How can a small helical protein cover a surface that is both charged and aromatic? That was the problem posed by the target, a PadR N-terminal domain-containing transcription regulator from the TACK group. Its site mixed arginine and lysine side chains, which are costly to strip of water, with exposed tyrosine and tryptophan rings, spread over helices, strands and loops.

Target sequence: MSMSGGPRRGGSLVQLLILRTLYLSPMHGYKLLGEVNKLMAGRRPMKTGSLYTILRRMEKAGLLESEWDENPSKLDRRIYKLSKEGVEMLKDGRKRVEEQKRALDEMIAFYNEHFMEN

The starting design was a 70-residue minibinder of two helices joined by an acidic loop.

Starting sequence: SLEALYRFFKSLRSAAHDAFLDFAERVNNAADDDDDDDADALVKKALKKYNKFVTPVSAIIRYLKKKINQ

The two are predicted to dock like this:
């Protein structure tokens, strides 16, 4: 119900996970992939191509900025960070996350009541 | 000039980055579904080649910037 019935599940959730991760620390794209996948909580991990496609789109939308890293030991060499607009979108995401939690809590209550398994 | 070479290698690095992003997006868009392991392997391979290319280019850029600032 909730995850498939709401906004585009992969796009909306993944976008917020990217924003959250970059809010805490600017980082290279490959490291970002690993960090986001740790947050997928049993969901299917994001593929490399999907991440870079989303990053490109978010940067075009003005939510991210990137620059070349001066440290030669990095794999990707591009470091991403949130723009001011990216931070605002992250803040605006709180209400949506809270609404999703309520919907999931209602589903859990339904399962607990009707299937008698805790 | 040193400045012209510096600008050339910076544009080369940016072009390589854009080419990688274009390739990744095309492979991602052409995949039958999100679980296409062959498509993911192609993008991972492209990422490795891109990184191997830009590493020496970045070193050249740093060298040229140092020379210009002398």
């Amino acid at each position: 119900m909730s995850m498939s019935g709401g906004p585009r599940r992969g796009g909306s959730l993944v976008q917020l996970l990217i924003l959250r991760t970059l809010y805490l620390s600017p980082m290279h794209g490959y490291k970002l992939l690993g960090e986001v996948n740790k947050l997928m909580a049993g969901r299917r991990p994001m593929k490399t191509g999907s991440l870079y496609t989303i990053l490109r789109r978010m940067e075009k939308a003005g939510l991210l900025e990137s620059e070349w890293d001066e440290n030669p030991s990095k794999l990707d060499r591009r470091i991403y960070k949130l723009s001011k607009e990216g931070v605002e979108m992250l803040k605006d995401g709180r209400k949506r996350v809270e609404e999703q939690k309520r919907a999931l809590d209602e589903m859990i209550a339904f399962y607990n009541e009707h299937f008698m398994e805790n | 000039s040193l400045e012209a070479l510096y600008r050339f290698f910076k544009s080369l690095r940016s072009a390589a980055h854009d080419a990688f992003l274009d390739f990744a997006e095309r492979v991602n868009n052409a995949a039958d579904d999100d679980d296409d392991d062959d498509a993911d392997a192609l993008v991972k391979k492209a990422l490795k080649k891109y990184n191997k290319f830009v590493t020496p280019v970045s070193a050249i850029i740093r060298y040229l910037k140092k020379k210009i600032n002398q």

All structures and binding effects described here were computed, and none was measured. Each mutant was built on the working design, the best so far, and compared with it. Substitutions always refer to the binder.

## Mutant 1: both helices

p.His17Tyr/p.Asp40Lys/p.Asn51His was predicted to bind much more weakly. His17 had rested against the target's Trp68 and Arg78, Asp40 against its Lys47 and Thr48, and Asn51 against its Leu75. The mutant could not be placed reliably. A lysine near target Lys47 might have been repelled, but no single substitution could be blamed.

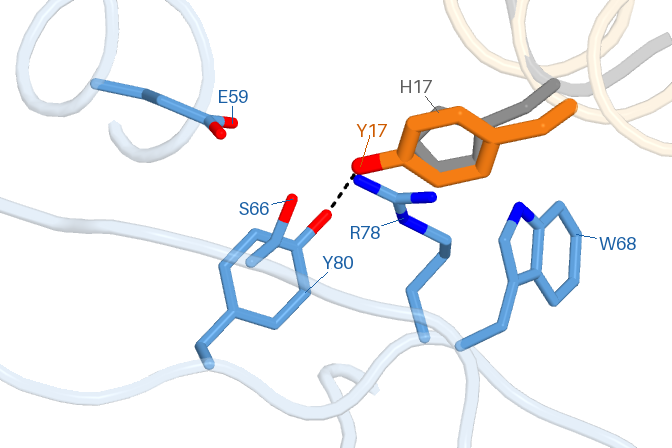
p.His17Tyr near target Trp68, Arg78 and Tyr80, with the old side chain gray, the new one orange and target residues blue. The close-ups each come from a single predicted structure, whose polar contacts are dashed; the text goes by what most predictions agree on, which may be fewer bonds.

## Mutant 2: position 28

p.Asn28His was predicted to bind more tightly. In the first helix, Asn28 had touched the target's Gly49 and hydrogen-bonded to its Ser50. Histidine kept a hydrogen bond to Ser50 and packed against both that residue and Thr53, so the ring probably added surface while remaining suitably polar. Farther away, binder Tyr50 and Ser58 reached target Trp68 and Asp76, respectively. This mutant became the working design.

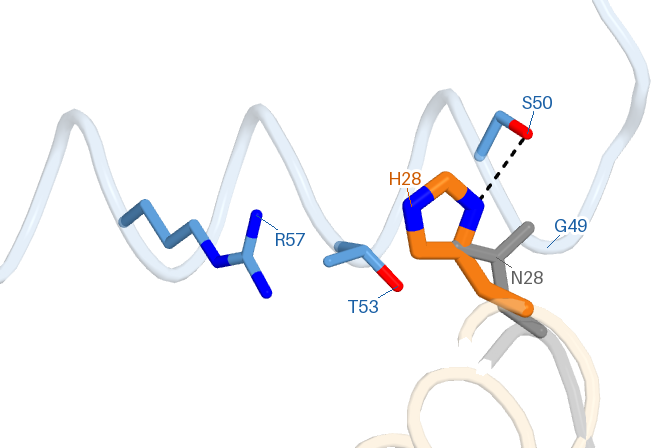
p.Asn28His beside target Gly49, Ser50 and Thr53.

## Mutant 3: helices and loop

Predicted binding stayed about the same with p.Asp22Ser/p.Asp34Pro/p.Arg62Ser. Ser22 replaced a salt bridge to target Arg56 with a hydrogen bond, Pro34 only grazed the target, and Ser62 gave up arginine's contacts with target Pro72 and Asp76. Neither salt bridge seemed essential, and the set was not kept.

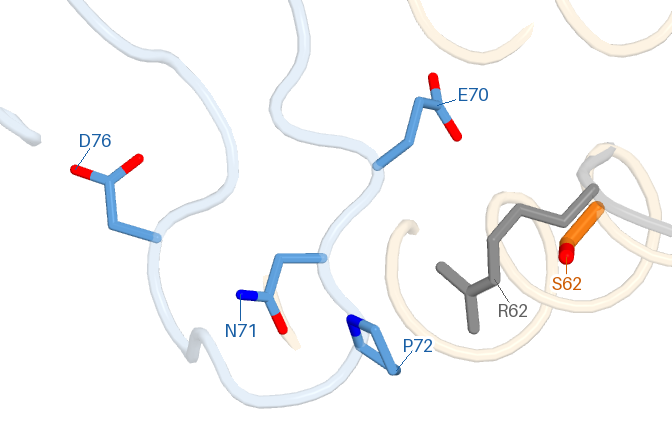
p.Arg62Ser near target Pro72 and Asp76.

## Mutant 4: position 34

Alone, p.Asp34Pro also left predicted binding essentially unchanged. The aspartate had brushed target Arg44 and Lys47, whereas proline brushed target Ser50. Binder Asp33 took over the Arg44 salt bridge from Asp35, suggesting that neighbouring loop carboxylates could stand in for one another. The working design kept Asp34.

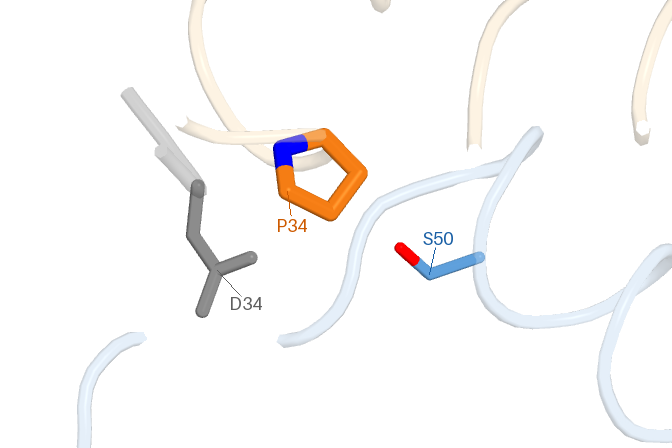
p.Asp34Pro near target Ser50, with the old binder laid onto the new pose.

## Mutant 5: positions 13, 35 and 44

Much weaker binding was predicted for p.Arg13Val/p.Asp35Tyr/p.Lys44Leu. Val13 still touched target Trp68 but lacked arginine's salt bridge to Glu70. Tyr35 lay against target Arg44 without pairing its charge, and binder position 44 remained marginal. The whole binder shifted, with His17 leaving target Trp68. The lost charge pairs may have helped to hold it in register.

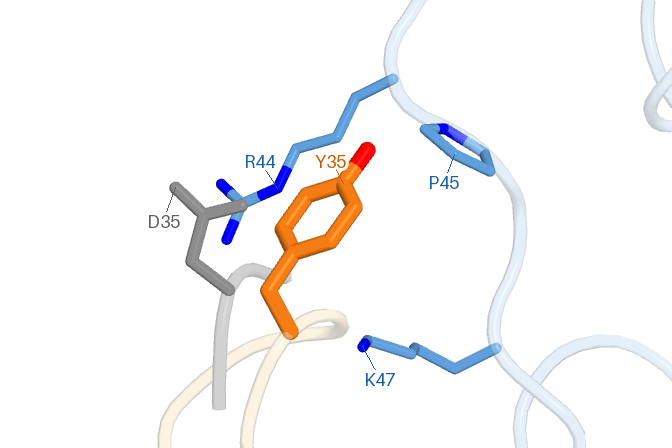
p.Asp35Tyr beside target Arg44, Pro45 and Lys47.

## Mutant 6: positions 21, 50 and 51

p.Leu21Glu/p.Tyr50Leu/p.Asn51Asp was expected to bind more weakly. Leu21 had packed against target Tyr52 and Arg56. Glutamate hydrogen-bonded to target Arg56 and Tyr80, but surrendered that packing and sat near the like charge of target Glu59. Binder Leu50 lost tyrosine's contact with Trp68, and Asp51 found no lasting partner. Lost packing and repulsion plausibly outweighed the new bonds.

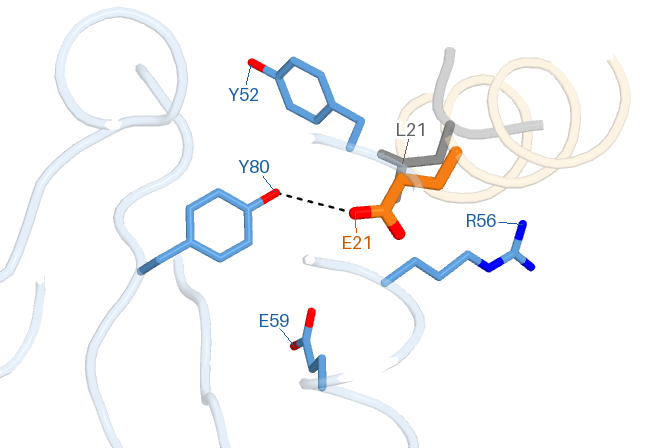
p.Leu21Glu among target Tyr52, Arg56, Glu59 and Tyr80.

## Mutant 7: position 20

With p.Phe20Gly, predicted binding became far weaker. Phe20 had packed against the target's Tyr52, and without it no dependable binding arrangement emerged. This lone substitution showed that the position mattered, although glycine could have both removed an aromatic contact and destabilised the first helix.

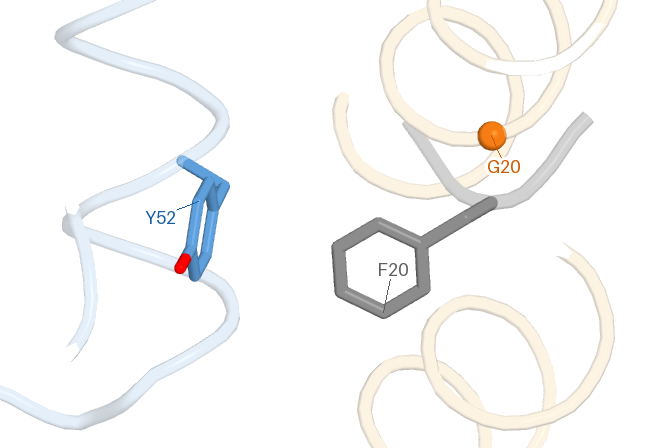
p.Phe20Gly opposite target Tyr52.

## Mutant 8: positions 13, 43 and 54

The prediction for p.Arg13Lys/p.Val43Met/p.Val54Glu was much weaker binding. Arg13 had engaged target Trp68 and Glu70, Val43 had fitted against target Thr48 and Gly49, and Val54 against target Trp68 and Asp76. The mutant's placement was uncertain, so crowding by methionine and repulsion between Glu54 and Asp76 remained conjectures.

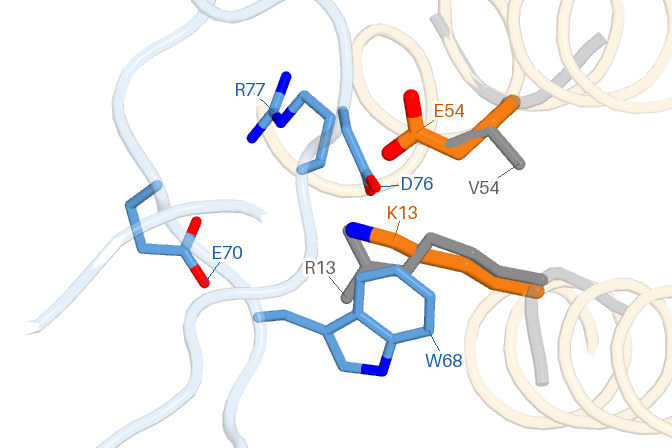
p.Val54Glu and p.Arg13Lys near target Trp68, Glu70 and Asp76.

## Mutant 9: positions 24, 44 and 47

p.Ala24Lys/p.Lys44Ala/p.Leu47His was predicted to bind far more weakly. Ala24 had lightly touched target Gly49, Tyr52 and Thr53, binder Lys44 had skimmed target Thr48, and binder Leu47 had packed against target Tyr30 and Tyr52. No trustworthy complex was obtained. Longer or more polar side chains may have been unwelcome around Tyr52.

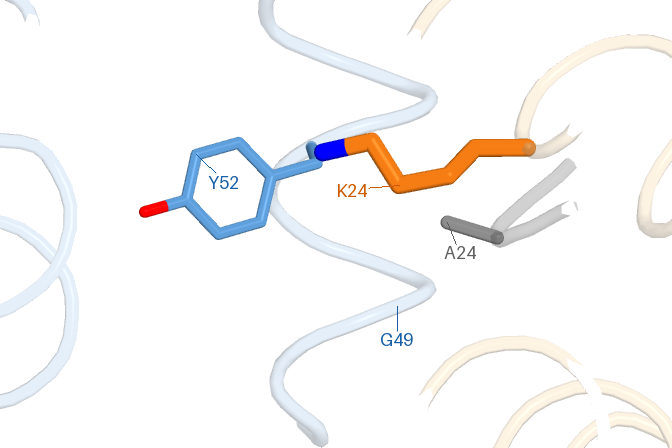
p.Ala24Lys facing target Gly49 and Tyr52.

## Mutant 10: position 24

p.Ala24Ser weakened predicted binding. Serine made the same light contacts as alanine, while binder Asp40 lost a hydrogen bond to target Thr48. The local contacts did not explain the result. Alanine's helix preference and nonpolar methyl group may have suited this spot better than either serine or lysine.

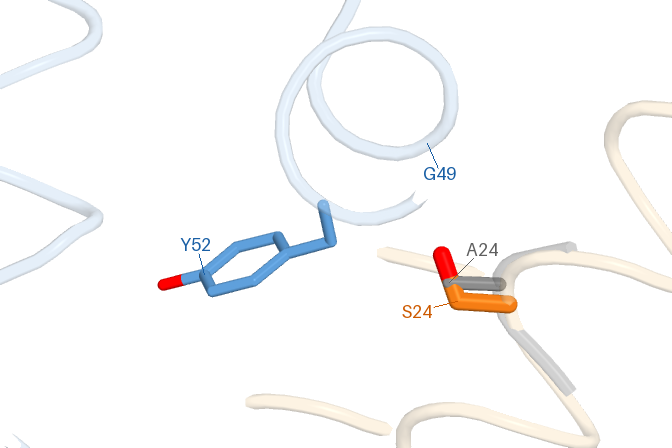
p.Ala24Ser facing target Gly49 and Tyr52.

## Mutant 11: position 50

p.Tyr50Lys was predicted to bind about as tightly as the working design. In the second helix, it exchanged packing on target Trp68 for a salt bridge to target Asp76, while binder Ser58 and Arg62 lost their hold on that aspartate. Gains and losses apparently cancelled, and tyrosine stayed.

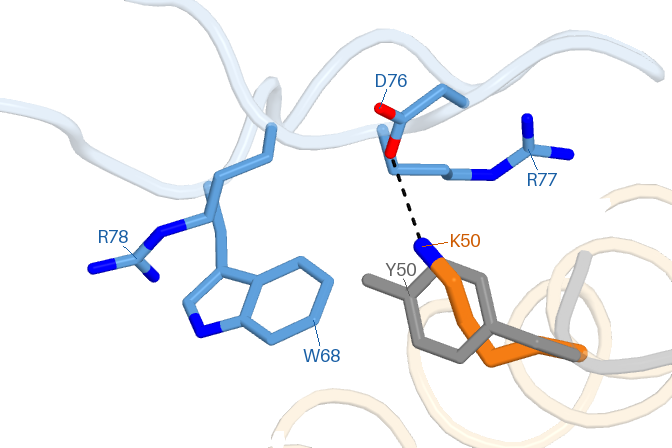
p.Tyr50Lys near target Trp68 and Asp76.

## Mutant 12: position 35

No appreciable change in binding was predicted for p.Asp35Glu. The longer side chain preserved the salt bridge to target Arg44 and added some packing against it. The loop seemed indifferent to the length of this acid, and Asp35 was retained.

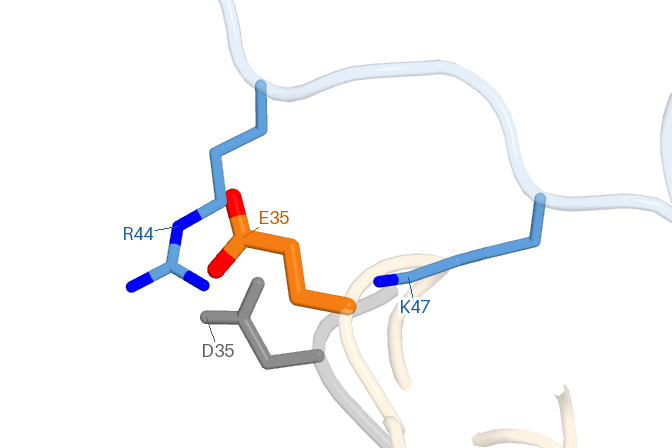
p.Asp35Glu beside target Arg44 and Lys47.

## Mutant 13: first helix and loop

Tighter binding was predicted for p.Ser14Asp/p.Asn29Asp/p.Asp34Pro. Ser14 and Asn29 had scarcely reached the target. Asp14 now hydrogen-bonded to its Trp68 and formed a salt bridge with its Arg78, while Asp29 paired with its Arg57. Some bonds were lost, including that between binder His28 and target Ser50. Because Pro34 had been neutral alone, the aspartates probably supplied the gain, though their shares were unknown. All three substitutions entered the working design.

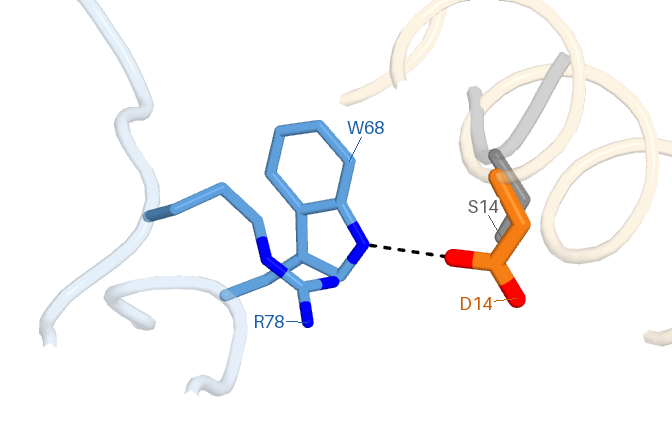
p.Ser14Asp beside target Trp68 and Arg78.

## Mutant 14: along the first helix

p.Arg13Phe/p.Asp18Arg/p.Glu25Gln was expected to bind much more weakly. Phe13 extended its packing from target Trp68 to Arg77 and Arg78. However, Arg18 lost aspartate's salt bridge to target Arg56, and Gln25 kept only packing and a hydrogen bond with Arg56, where glutamate had paired with both Arg56 and Arg57. Removing negative charge opposite these arginines was a likely cause.

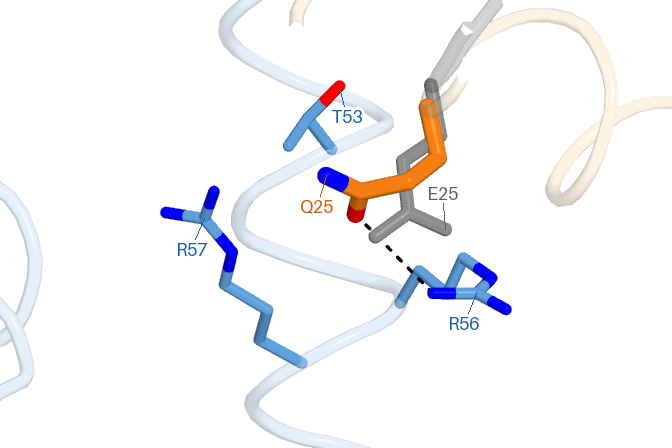
p.Glu25Gln facing target Thr53, Arg56 and Arg57.

## Mutant 15: positions 25, 36 and 54

Predicted binding fell steeply with p.Glu25Asn/p.Asp36Leu/p.Val54Leu. Short, neutral Asn25 merely skimmed target Thr53 and Arg56, forfeiting glutamate's salt bridges. Leu36 brushed target Arg44, and Leu54 added target Leu75 to its Trp68 contact. Suspicion again fell on position 25, although it was not changed alone.

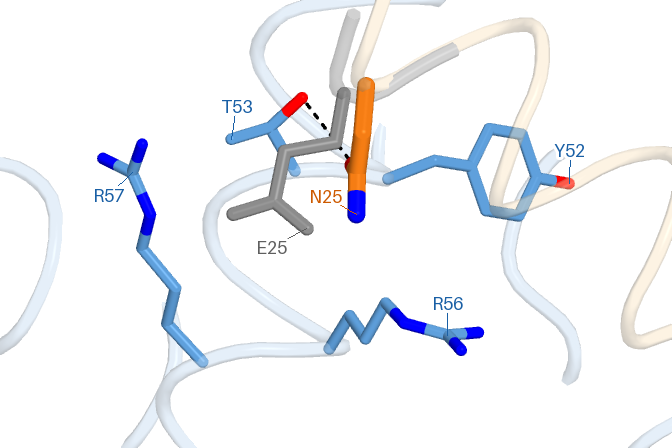
p.Glu25Asn near target Thr53, Arg56 and Arg57.

## Mutant 16: position 55

p.Thr55Ser made no real difference to predicted binding. Threonine had no persistent target partner, and serine only grazed target Asp76. Removing a methyl group at this edge apparently mattered little, and Thr55 remained.

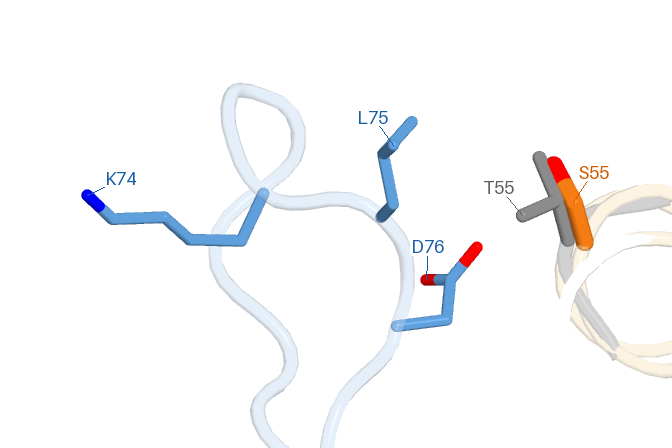
p.Thr55Ser near target Lys74, Leu75 and Asp76.

## Mutant 17: positions 20, 25 and 51

For p.Phe20Trp/p.Glu25Asp/p.Asn51Phe, much weaker binding was predicted. Trp20 still packed against target Tyr52, and Phe51 newly touched target Asp76. Asp25 kept the salt bridge to target Arg57 but lost Arg56 and Thr53, suggesting that reach mattered as well as charge. The bulkier rings may also have contributed, since binder Val43 and Val54 lost packing.

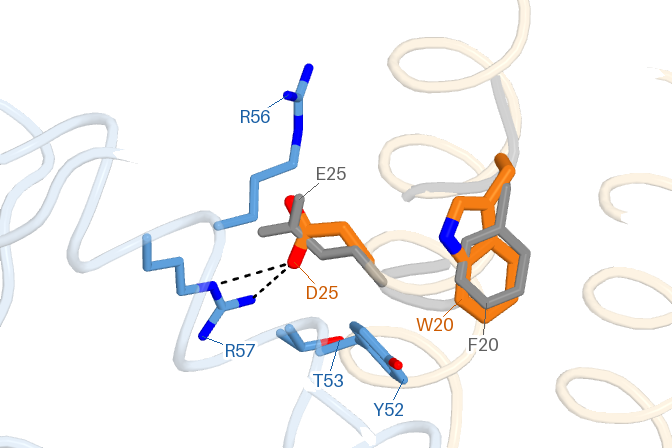
p.Glu25Asp and p.Phe20Trp opposite target Tyr52, Thr53, Arg56 and Arg57.

## Mutant 18: position 49

p.Lys49Ala was predicted to bind much as before. Neither side chain at this second-helix position made lasting contact with the target, which probably explained the indifference. The substitution was not carried forward.

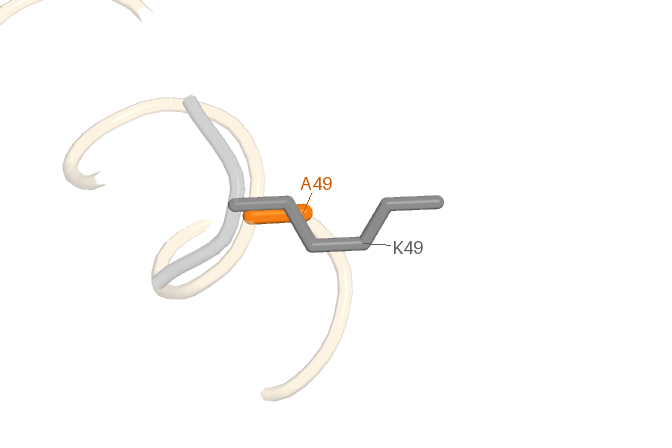
p.Lys49Ala, with no target residue close enough to be drawn.

## Mutant 19: positions 13, 22 and 58

p.Arg13Tyr/p.Asp22Glu/p.Ser58Asn was predicted to bind more weakly. Tyr13 spread across target Trp68, Arg77 and Arg78, Glu22 lost the salt bridge to target Arg56, and Asn58 left target Asp76 for Trp68 and Arg77. As in mutant 14, an aromatic residue at position 13 coincided with binder Asp14 and His17 losing their Trp68 contacts. The new ring may have displaced useful neighbours.

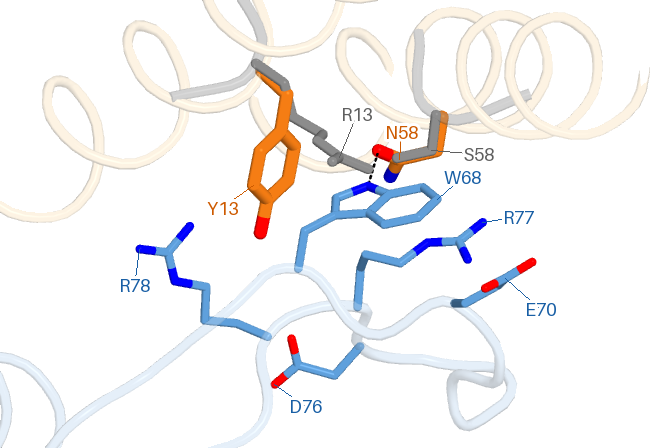
p.Arg13Tyr and p.Ser58Asn around target Trp68, Asp76, Arg77 and Arg78.

## The resulting design

The best design was mutant 13, which differed from the start by p.Ser14Asp/p.Asn28His/p.Asn29Asp/p.Asp34Pro. It was predicted to bind far more tightly than the starting design, with a confidently modelled interface.

Final sequence: SLEALYRFFKSLRDAAHDAFLDFAERVHDAADDPDDDDADALVKKALKKYNKFVTPVSAIIRYLKKKINQ

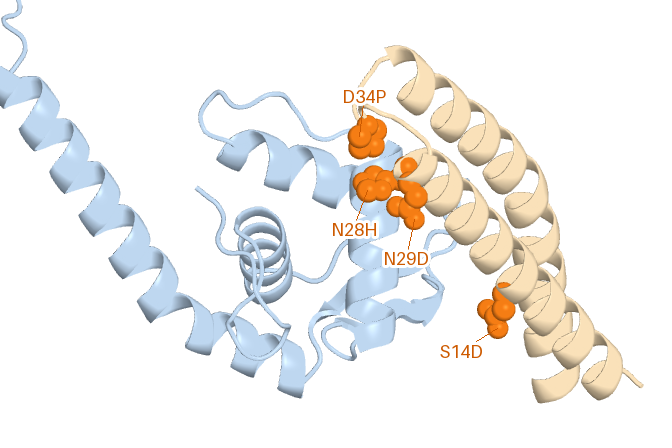
The final complex, with the target pale blue, the binder pale orange and side chains that differ from the start as orange spheres.

## What the target asked of a binder

The predictions favored a first helix that offered carboxylates to the target's arginines: Asp14 to Arg78, Asp18 and Asp22 to Arg56, Asp29 to Arg57, and Glu25 to both Arg56 and Arg57. Position 22 seemed to tolerate serine, whereas every replacement of Glu25 came with much weaker predicted binding, always alongside other substitutions.

Between these charges, the predictions favored close packing. Binder Phe20 and Leu21 covered target Tyr52, with little Ala24 nearby, and His28 lay against target Ser50 and Thr53. Single substitutions supported the choices at positions 20, 24 and 28. Binder Arg13, His17 and Val54 surrounded target Trp68, while Val43 fitted against target Thr48 and Gly49. The loop supplied acids to target Arg44 and Lys47 but allowed some variation, as did binder positions 49, 50 and 55.

The predictions argued against glycine at binder position 20 and serine at 24. Less directly, they disfavored shortening or neutralising Glu25, placing positive charge opposite the target's basic residues, putting an acid at position 21 near target Glu59, and crowding target Trp68 with an aromatic ring at position 13.